Researcher: The target is a gamma-butyrobetaine hydroxylase-like N-terminal domain-containing protein from Chloroflexota.

Target sequence: MEQVILPDAINLEDDAVAILWEDAHRSPFPHRYLRLACPCANCVDEMSGKRTLDPDTVPREVKALDQMAVGKYGVQFLWSDAHYTGIYTYKVLRAACPCIICGEARASAKNSNGGSGSESGGG

Starting minibinder: QPPNFPIKNIIRFWRIWKRIFETTDLSAHEIAAATRKEARRKYDVSEAEFTEFLRPQIRKHGPQ

Modeller: All structures and binding changes here are computational predictions, not laboratory measurements.

Researcher: The first mutant carries W14R and K18Y. Binder Trp14 hydrogen-bonds to target Asp66 and lies against Gln67, Met68, Gln76, Phe77, Leu78 and Tyr84. Binder Lys18 forms a salt bridge with that aspartate. Are these mutations likely to hurt the interaction?

Modeller: Yes, they are predicted to hurt it badly. No reliable bound arrangement emerges, plausibly because a broad packing surface and a charge pair disappear together.

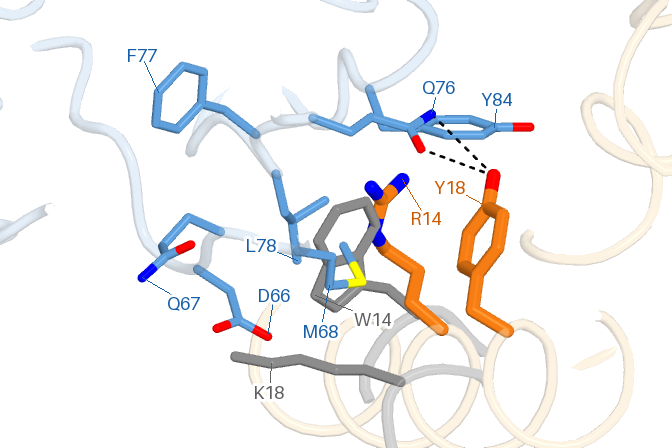
W14R and K18Y, with old side chains gray, new ones orange, and target Asp66, Met68, Leu78 and Tyr84 among the blue residues. Each close-up shows one of several predicted models, with close polar atoms joined by dashes; some don't hold up in repeat predictions, and the text doesn't count them.

Researcher: Binder Ile7 touches target Ala82, while binder Lys60 meets target Ile87 and hydrogen-bonds to Thr85's backbone. Is the effect of I7L with K60I on affinity positive, negative or null?

Modeller: Strongly positive, as modelled, so this becomes the current lead. Binder Leu7 adds target Ser80, and binder Ile60 nestles among target Val70, Gln76, Thr85 and Ile87. Wider nonpolar packing may outweigh the lost hydrogen bond, though neither mutation can be credited alone.

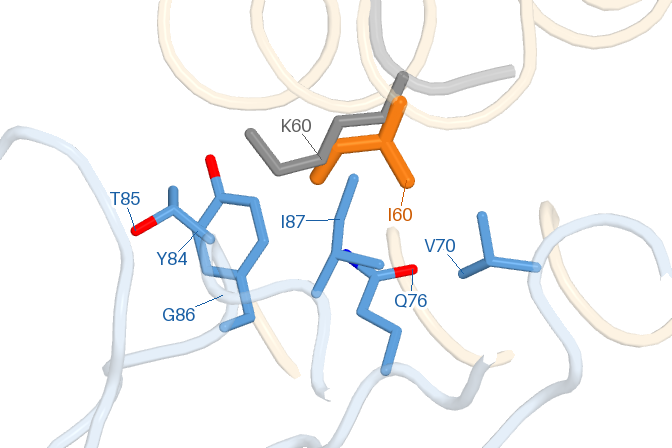
K60I beside target Val70, Gln76, Thr85 and Ile87.

Researcher: W14M replaces the binder's broadly packed tryptophan, and E52F changes a residue whose backbone hydrogen-bonds to target Tyr84. Is binding worse or better?

Modeller: Worse, by prediction. Binder Phe52 keeps the backbone bond, but Met14 reaches only target Leu78 and Tyr84. Methionine probably cannot replace the indole ring's breadth or its hydrogen-bond donor.

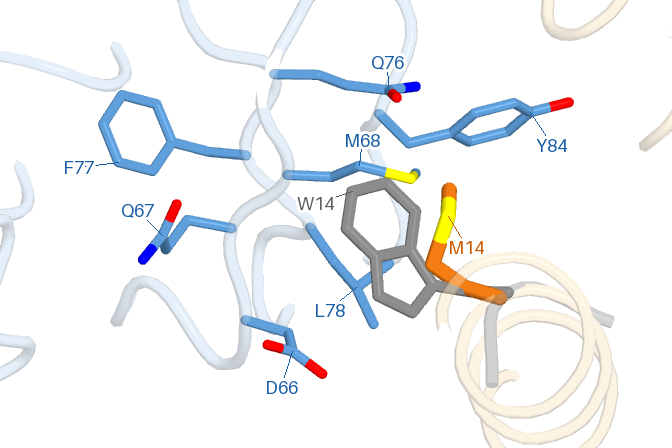
W14M beside target Asp66, Met68, Leu78 and Tyr84.

Researcher: Binder Trp17 rests on target Met68, and binder Ile60 spans target Val70, Gln76, Thr85 and Ile87. Should I worry about W17F with I60L?

Modeller: Yes, binding is predicted to worsen. Binder Phe17 still meets the methionine, but Leu60 loses target Val70 and Gln76. Leucine and isoleucine are equal in size, so branching may matter here.

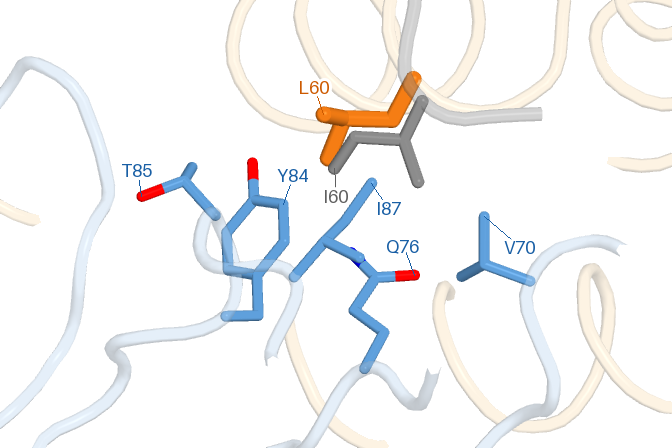
I60L beside target Val70, Gln76, Thr85 and Ile87.

Researcher: Binder Phe5, in a loop, has no lasting target contact, and Phe21 only grazes target Met68 and Ala69. Are F5I and F21L likely to hurt?

Modeller: No, they are expected to help, and both join the current lead. Binder Ile5 brushes target Tyr84, while binder Leu21 settles against target Met68, perhaps fitting more easily than a rigid ring. Their separate contributions are unknown.

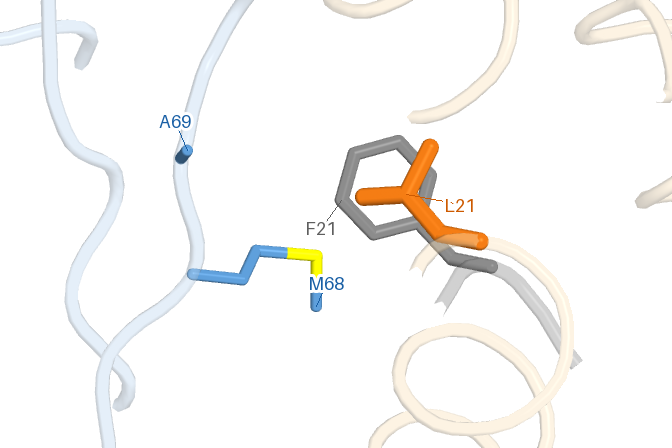
F21L beside target Met68 and Ala69.

Researcher: I60W changes the isoleucine beside target Val70, and Q64L the binder's last residue, which skims target Tyr73. What is the effect on affinity?

Modeller: Strongly negative, in the prediction. Binder Trp60 hydrogen-bonds to target Thr85's backbone and touches Ile87, but loses Val70 and Gln76. The ring is probably too bulky for isoleucine's niche.

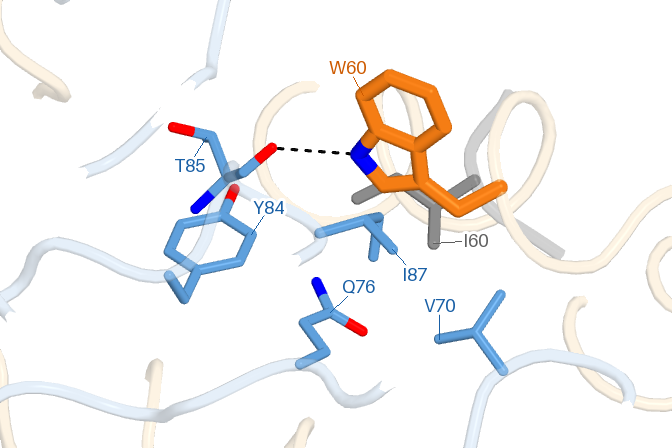
I60W beside target Val70, Gln76, Thr85 and Ile87.

Researcher: Binder Trp14 bonds to target Asp66, and binder Pro56 sits against target Tyr84 and Thr85. Is binding worse or better with W14L and P56H?

Modeller: Far worse, as computed. Binder Leu14 retains only target Met68 and Leu78. Binder His56 gains a hydrogen bond to target Thr85's backbone, but the backbone bonds from binder Glu52 and Phe53 to target Tyr84 vanish. Both contacting helices seem to lose grip.

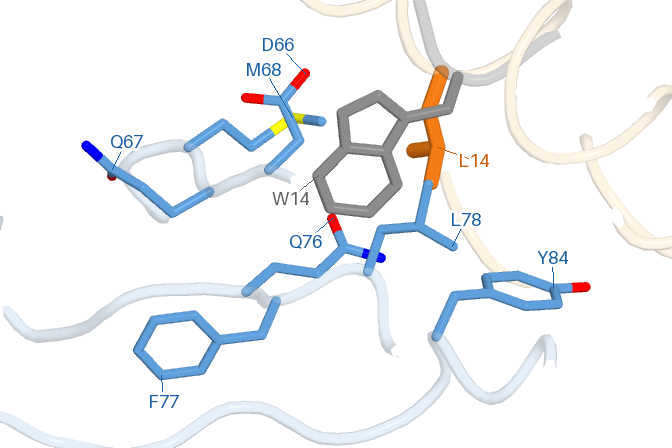
W14L beside target Asp66, Met68, Leu78 and Tyr84.

Researcher: I5D changes the binder residue brushing target Tyr84, and W14N the ring spanning target Asp66 and Leu78. Should I be concerned?

Modeller: Yes, weaker binding is expected. Binder Asp5 makes no stable contact. Binder Asn14 preserves the hydrogen bond to target Asp66 but packs against Leu78 alone, suggesting that the bond is insufficient without the ring.

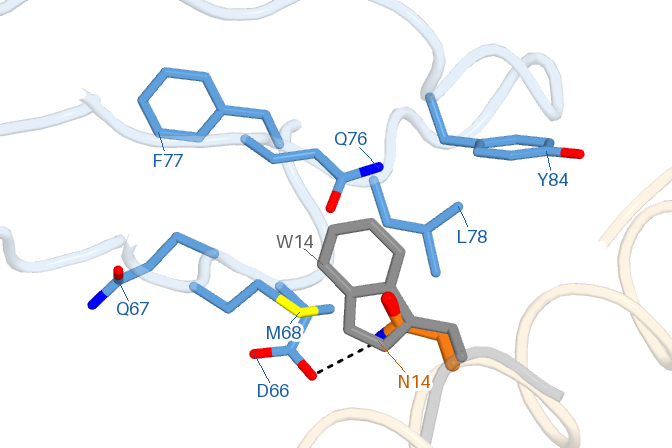
W14N beside target Asp66, Met68, Leu78 and Tyr84.

Researcher: Binder Pro56 and Ile60 both touch target Thr85. Would P56L with I60E harm the interaction?

Modeller: Yes, according to the model. Binder Leu56 keeps proline's partners, but Glu60 retains only target Ile87, and both backbone bonds to target Tyr84 go. A carboxylate probably suits this partly nonpolar patch poorly.

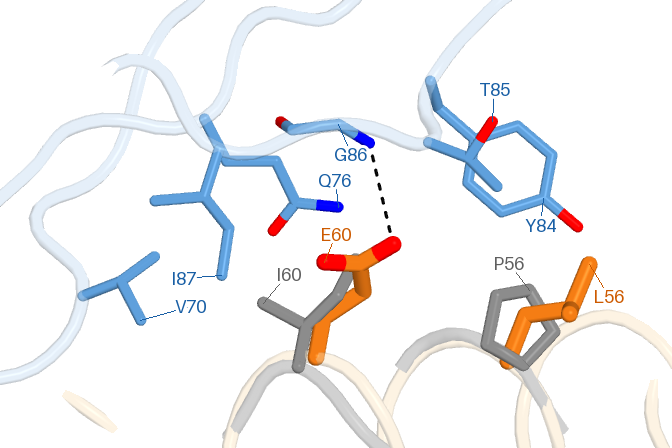
I60E and P56L beside target Val70, Tyr84, Thr85 and Ile87.

Researcher: W17F returns over target Met68, now with I60Y at the position touching target Val70 and Ile87. Positive, negative or null?

Modeller: The predicted effect is strongly negative. Binder Phe17 keeps its contact. Binder Tyr60 bonds to target Thr85's backbone but loses Val70, and binder positions 53, 56 and 57 shed contacts too. The ring may nudge their shared helix out of place.

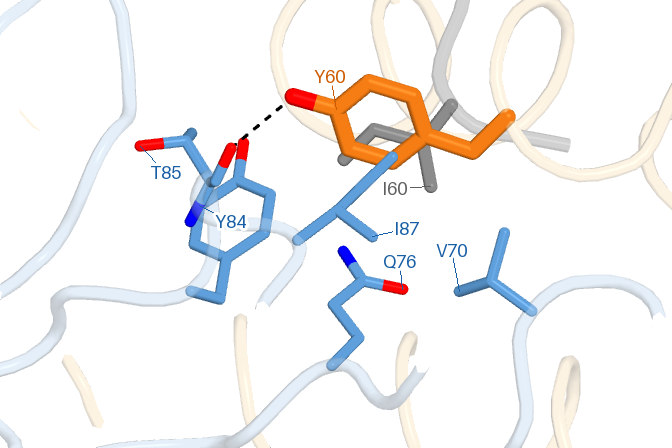
I60Y beside target Val70, Gln76, Thr85 and Ile87.

Researcher: Binder Trp17 and Leu21 both lean on target Met68. Is binding worse or better with W17F and L21Y?

Modeller: Neither; predicted binding is about the same. Both rings touch the methionine, and binder Tyr21 adds packing and a backbone hydrogen bond at target Ala69. This hints that binder position 60 drives the earlier W17F mutants' losses, although tyrosine could be masking a cost here.

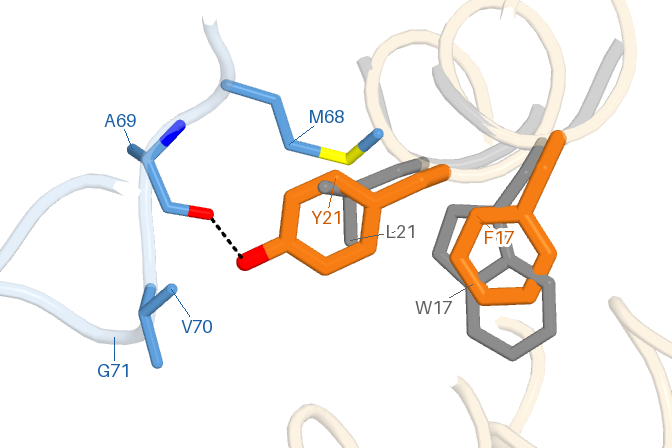
L21Y and W17F beside target Met68, Ala69 and Val70.

Researcher: Binder Trp17 covers target Met68, while binder Lys18 pairs with target Asp66 and bonds to Gln67's backbone. Should W17I with K18R worry me?

Modeller: Yes, modelled binding falls sharply. Binder Ile17 scarcely reaches the methionine, and Arg18 keeps the salt bridge but loses the backbone bond. Either loss could matter; conserving charge appears insufficient for this pair.

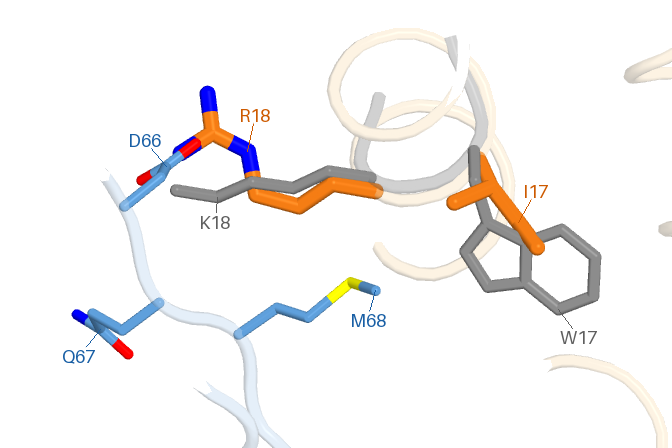
K18R and W17I beside target Asp66, Gln67 and Met68.

Researcher: Binder Ile11 touches target Leu65, a helical turn from binder Trp14 and its broad patch. Is I11M with W14N likely to hurt?

Modeller: Yes, it is predicted to. Binder Met11 keeps its partner, while Asn14 again holds only target Asp66 and Leu78. The missing ring is the likelier cause.

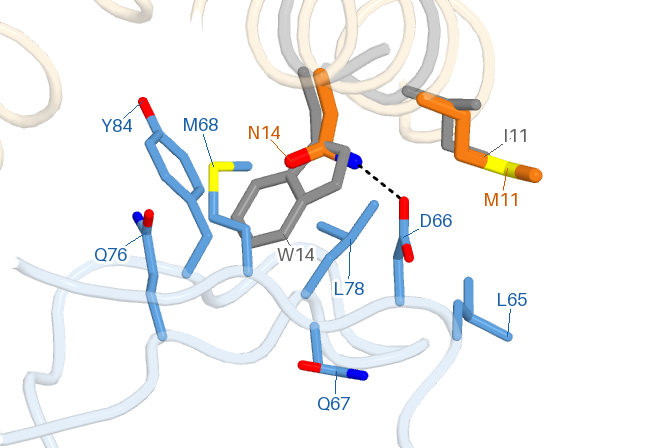
W14N and I11M beside target Leu65, Asp66 and Leu78.

Researcher: Binder Asn9 has no persistent contact, and Pro56 lies on target Tyr84 and Thr85. What effect do N9D and P56D have on affinity?

Modeller: Essentially null, as computed. Binder Asp9 stays off the interface. Binder Asp56 keeps the packing and hydrogen-bonds to target Tyr84, perhaps offsetting the two backbone bonds that tyrosine loses.

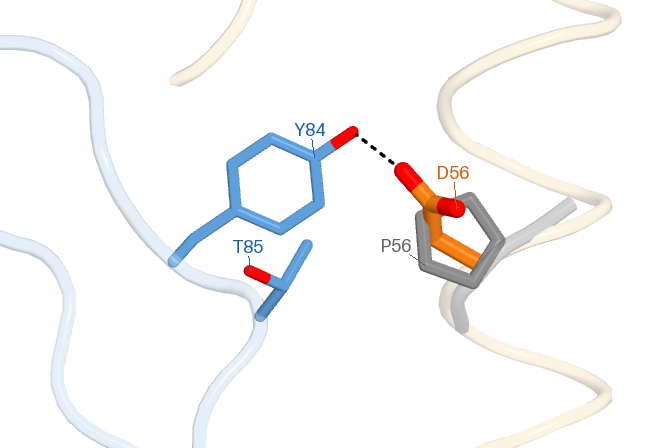
P56D beside target Tyr84 and Thr85.

Researcher: Binder Leu21 contacts target Met68, while Ala39, on the binder's middle helix, has no regular target partner. Worse or better with L21H and A39V?

Modeller: Neither; the prediction hardly moves. Binder Val39 adds no contact, and His21 swaps methionine packing for a hydrogen bond to target Ala69's backbone, possibly an even trade.

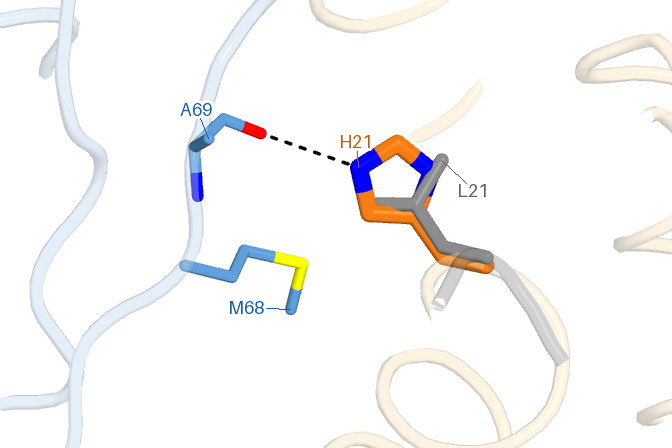
L21H beside target Met68 and Ala69.

Researcher: Binder Phe53 and Pro56 both press against target Tyr84. Should I worry about F53W with P56Q?

Modeller: No, modelled binding stays about level. Both replacements still pack there, although that tyrosine loses its hydrogen bonds to the binder's backbone and its contacts with binder Trp14 and Gln57. The contacts do not explain this tolerance.

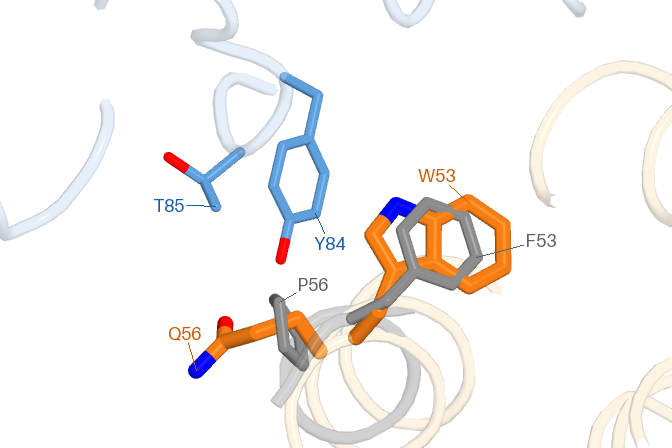
P56Q and F53W beside target Tyr84 and Thr85.

Researcher: Binder Trp17 and His61 share target Met68, and the histidine also touches target Val70 and hydrogen-bonds to Gln76. Would W17Y with H61V hurt?

Modeller: Yes, severely, by prediction. Binder Tyr17 keeps its contact, but Val61 loses hold of the target, and neighbouring Ile60 loses target Gln76 and Thr85. Valine's short side chain, unable to hydrogen-bond, probably leaves this end of the helix poorly anchored.

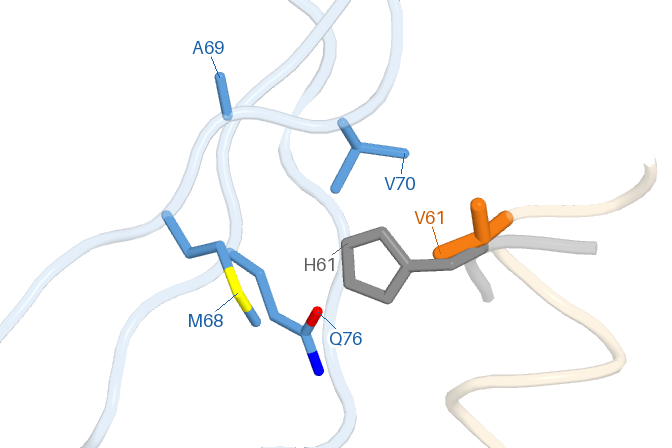
H61V beside target Met68, Val70 and Gln76.

Researcher: Binder Leu7 touches target Ala82, while binder Gln57 bonds to target Gln76 and rests on Tyr84. Is L7W with Q57Y positive, negative or null?

Modeller: Strongly negative for predicted affinity. Binder Trp7 adds target Leu65, Leu78 and Ser80, and binder Tyr57 keeps the hydrogen bond but leaves target Tyr84. Binder Ile60 loses target Val70 and Gln76, so the added bulk may disturb the fit elsewhere.

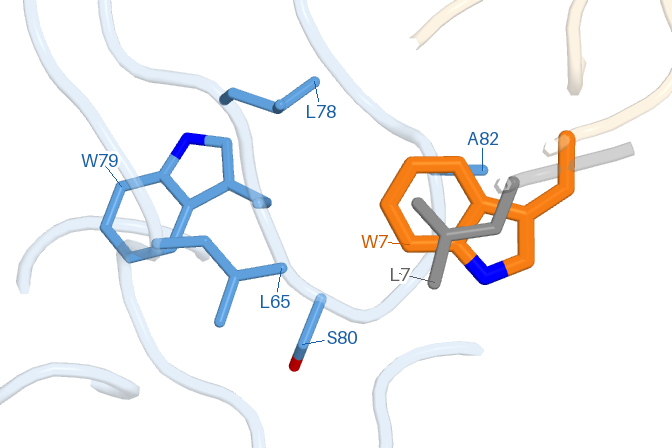
L7W beside target Leu65, Leu78, Ser80 and Ala82.

Researcher: Binder Ala33 has no sustained target contact, and Pro56 meets target Tyr84 and Thr85. Is binding worse or better with A33E and P56D?

Modeller: Neither; little change is expected. Binder Glu33 remains outside the interface, and Asp56 again bonds to target Tyr84, possibly compensating for the lost backbone bonds.

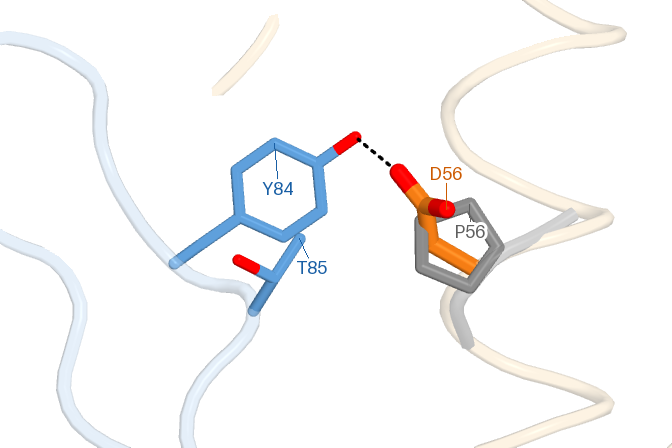
P56D beside target Tyr84 and Thr85.

Researcher: Which design ranks highest overall?

Modeller: The current lead, carrying F5I, I7L, F21L and K60I. Its interface is confidently modelled, and its predicted binding is far better than the starting design's.

Its sequence: QPPNIPLKNIIRFWRIWKRILETTDLSAHEIAAATRKEARRKYDVSEAEFTEFLRPQIRIHGPQ

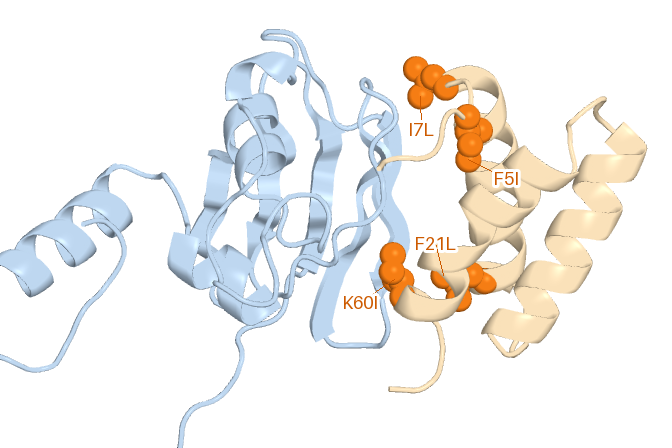
The final complex, with the target pale blue, the binder pale orange and the side chains changed by F5I, I7L, F21L and K60I as orange spheres.

Researcher: What does this target want from a binder?

Modeller: The predictions favor two helices fitted against the target's strands and its Tyr84 loop, though paired mutations make each position's preference an inference. On the binder's first helix, they favor tryptophan at 14 for broad packing and a hydrogen bond, lysine at 18 for target Asp66 and Gln67, and an aromatic ring at 17 over target Met68. Leucine suits binder positions 7 and 21, with tyrosine or histidine also tolerated at 21.

On the binder's third helix, they favor compact, branched isoleucine at 60, with Gln57 and His61 hydrogen-bonding to target Gln76. Binder positions 53 and 56 allow some variation, as do the noncontacting positions 9, 33 and 39. They argue against shrinking binder residues 14 or 61, putting leucine, rings or charges at 60, and adding bulk at 7 and 57 together.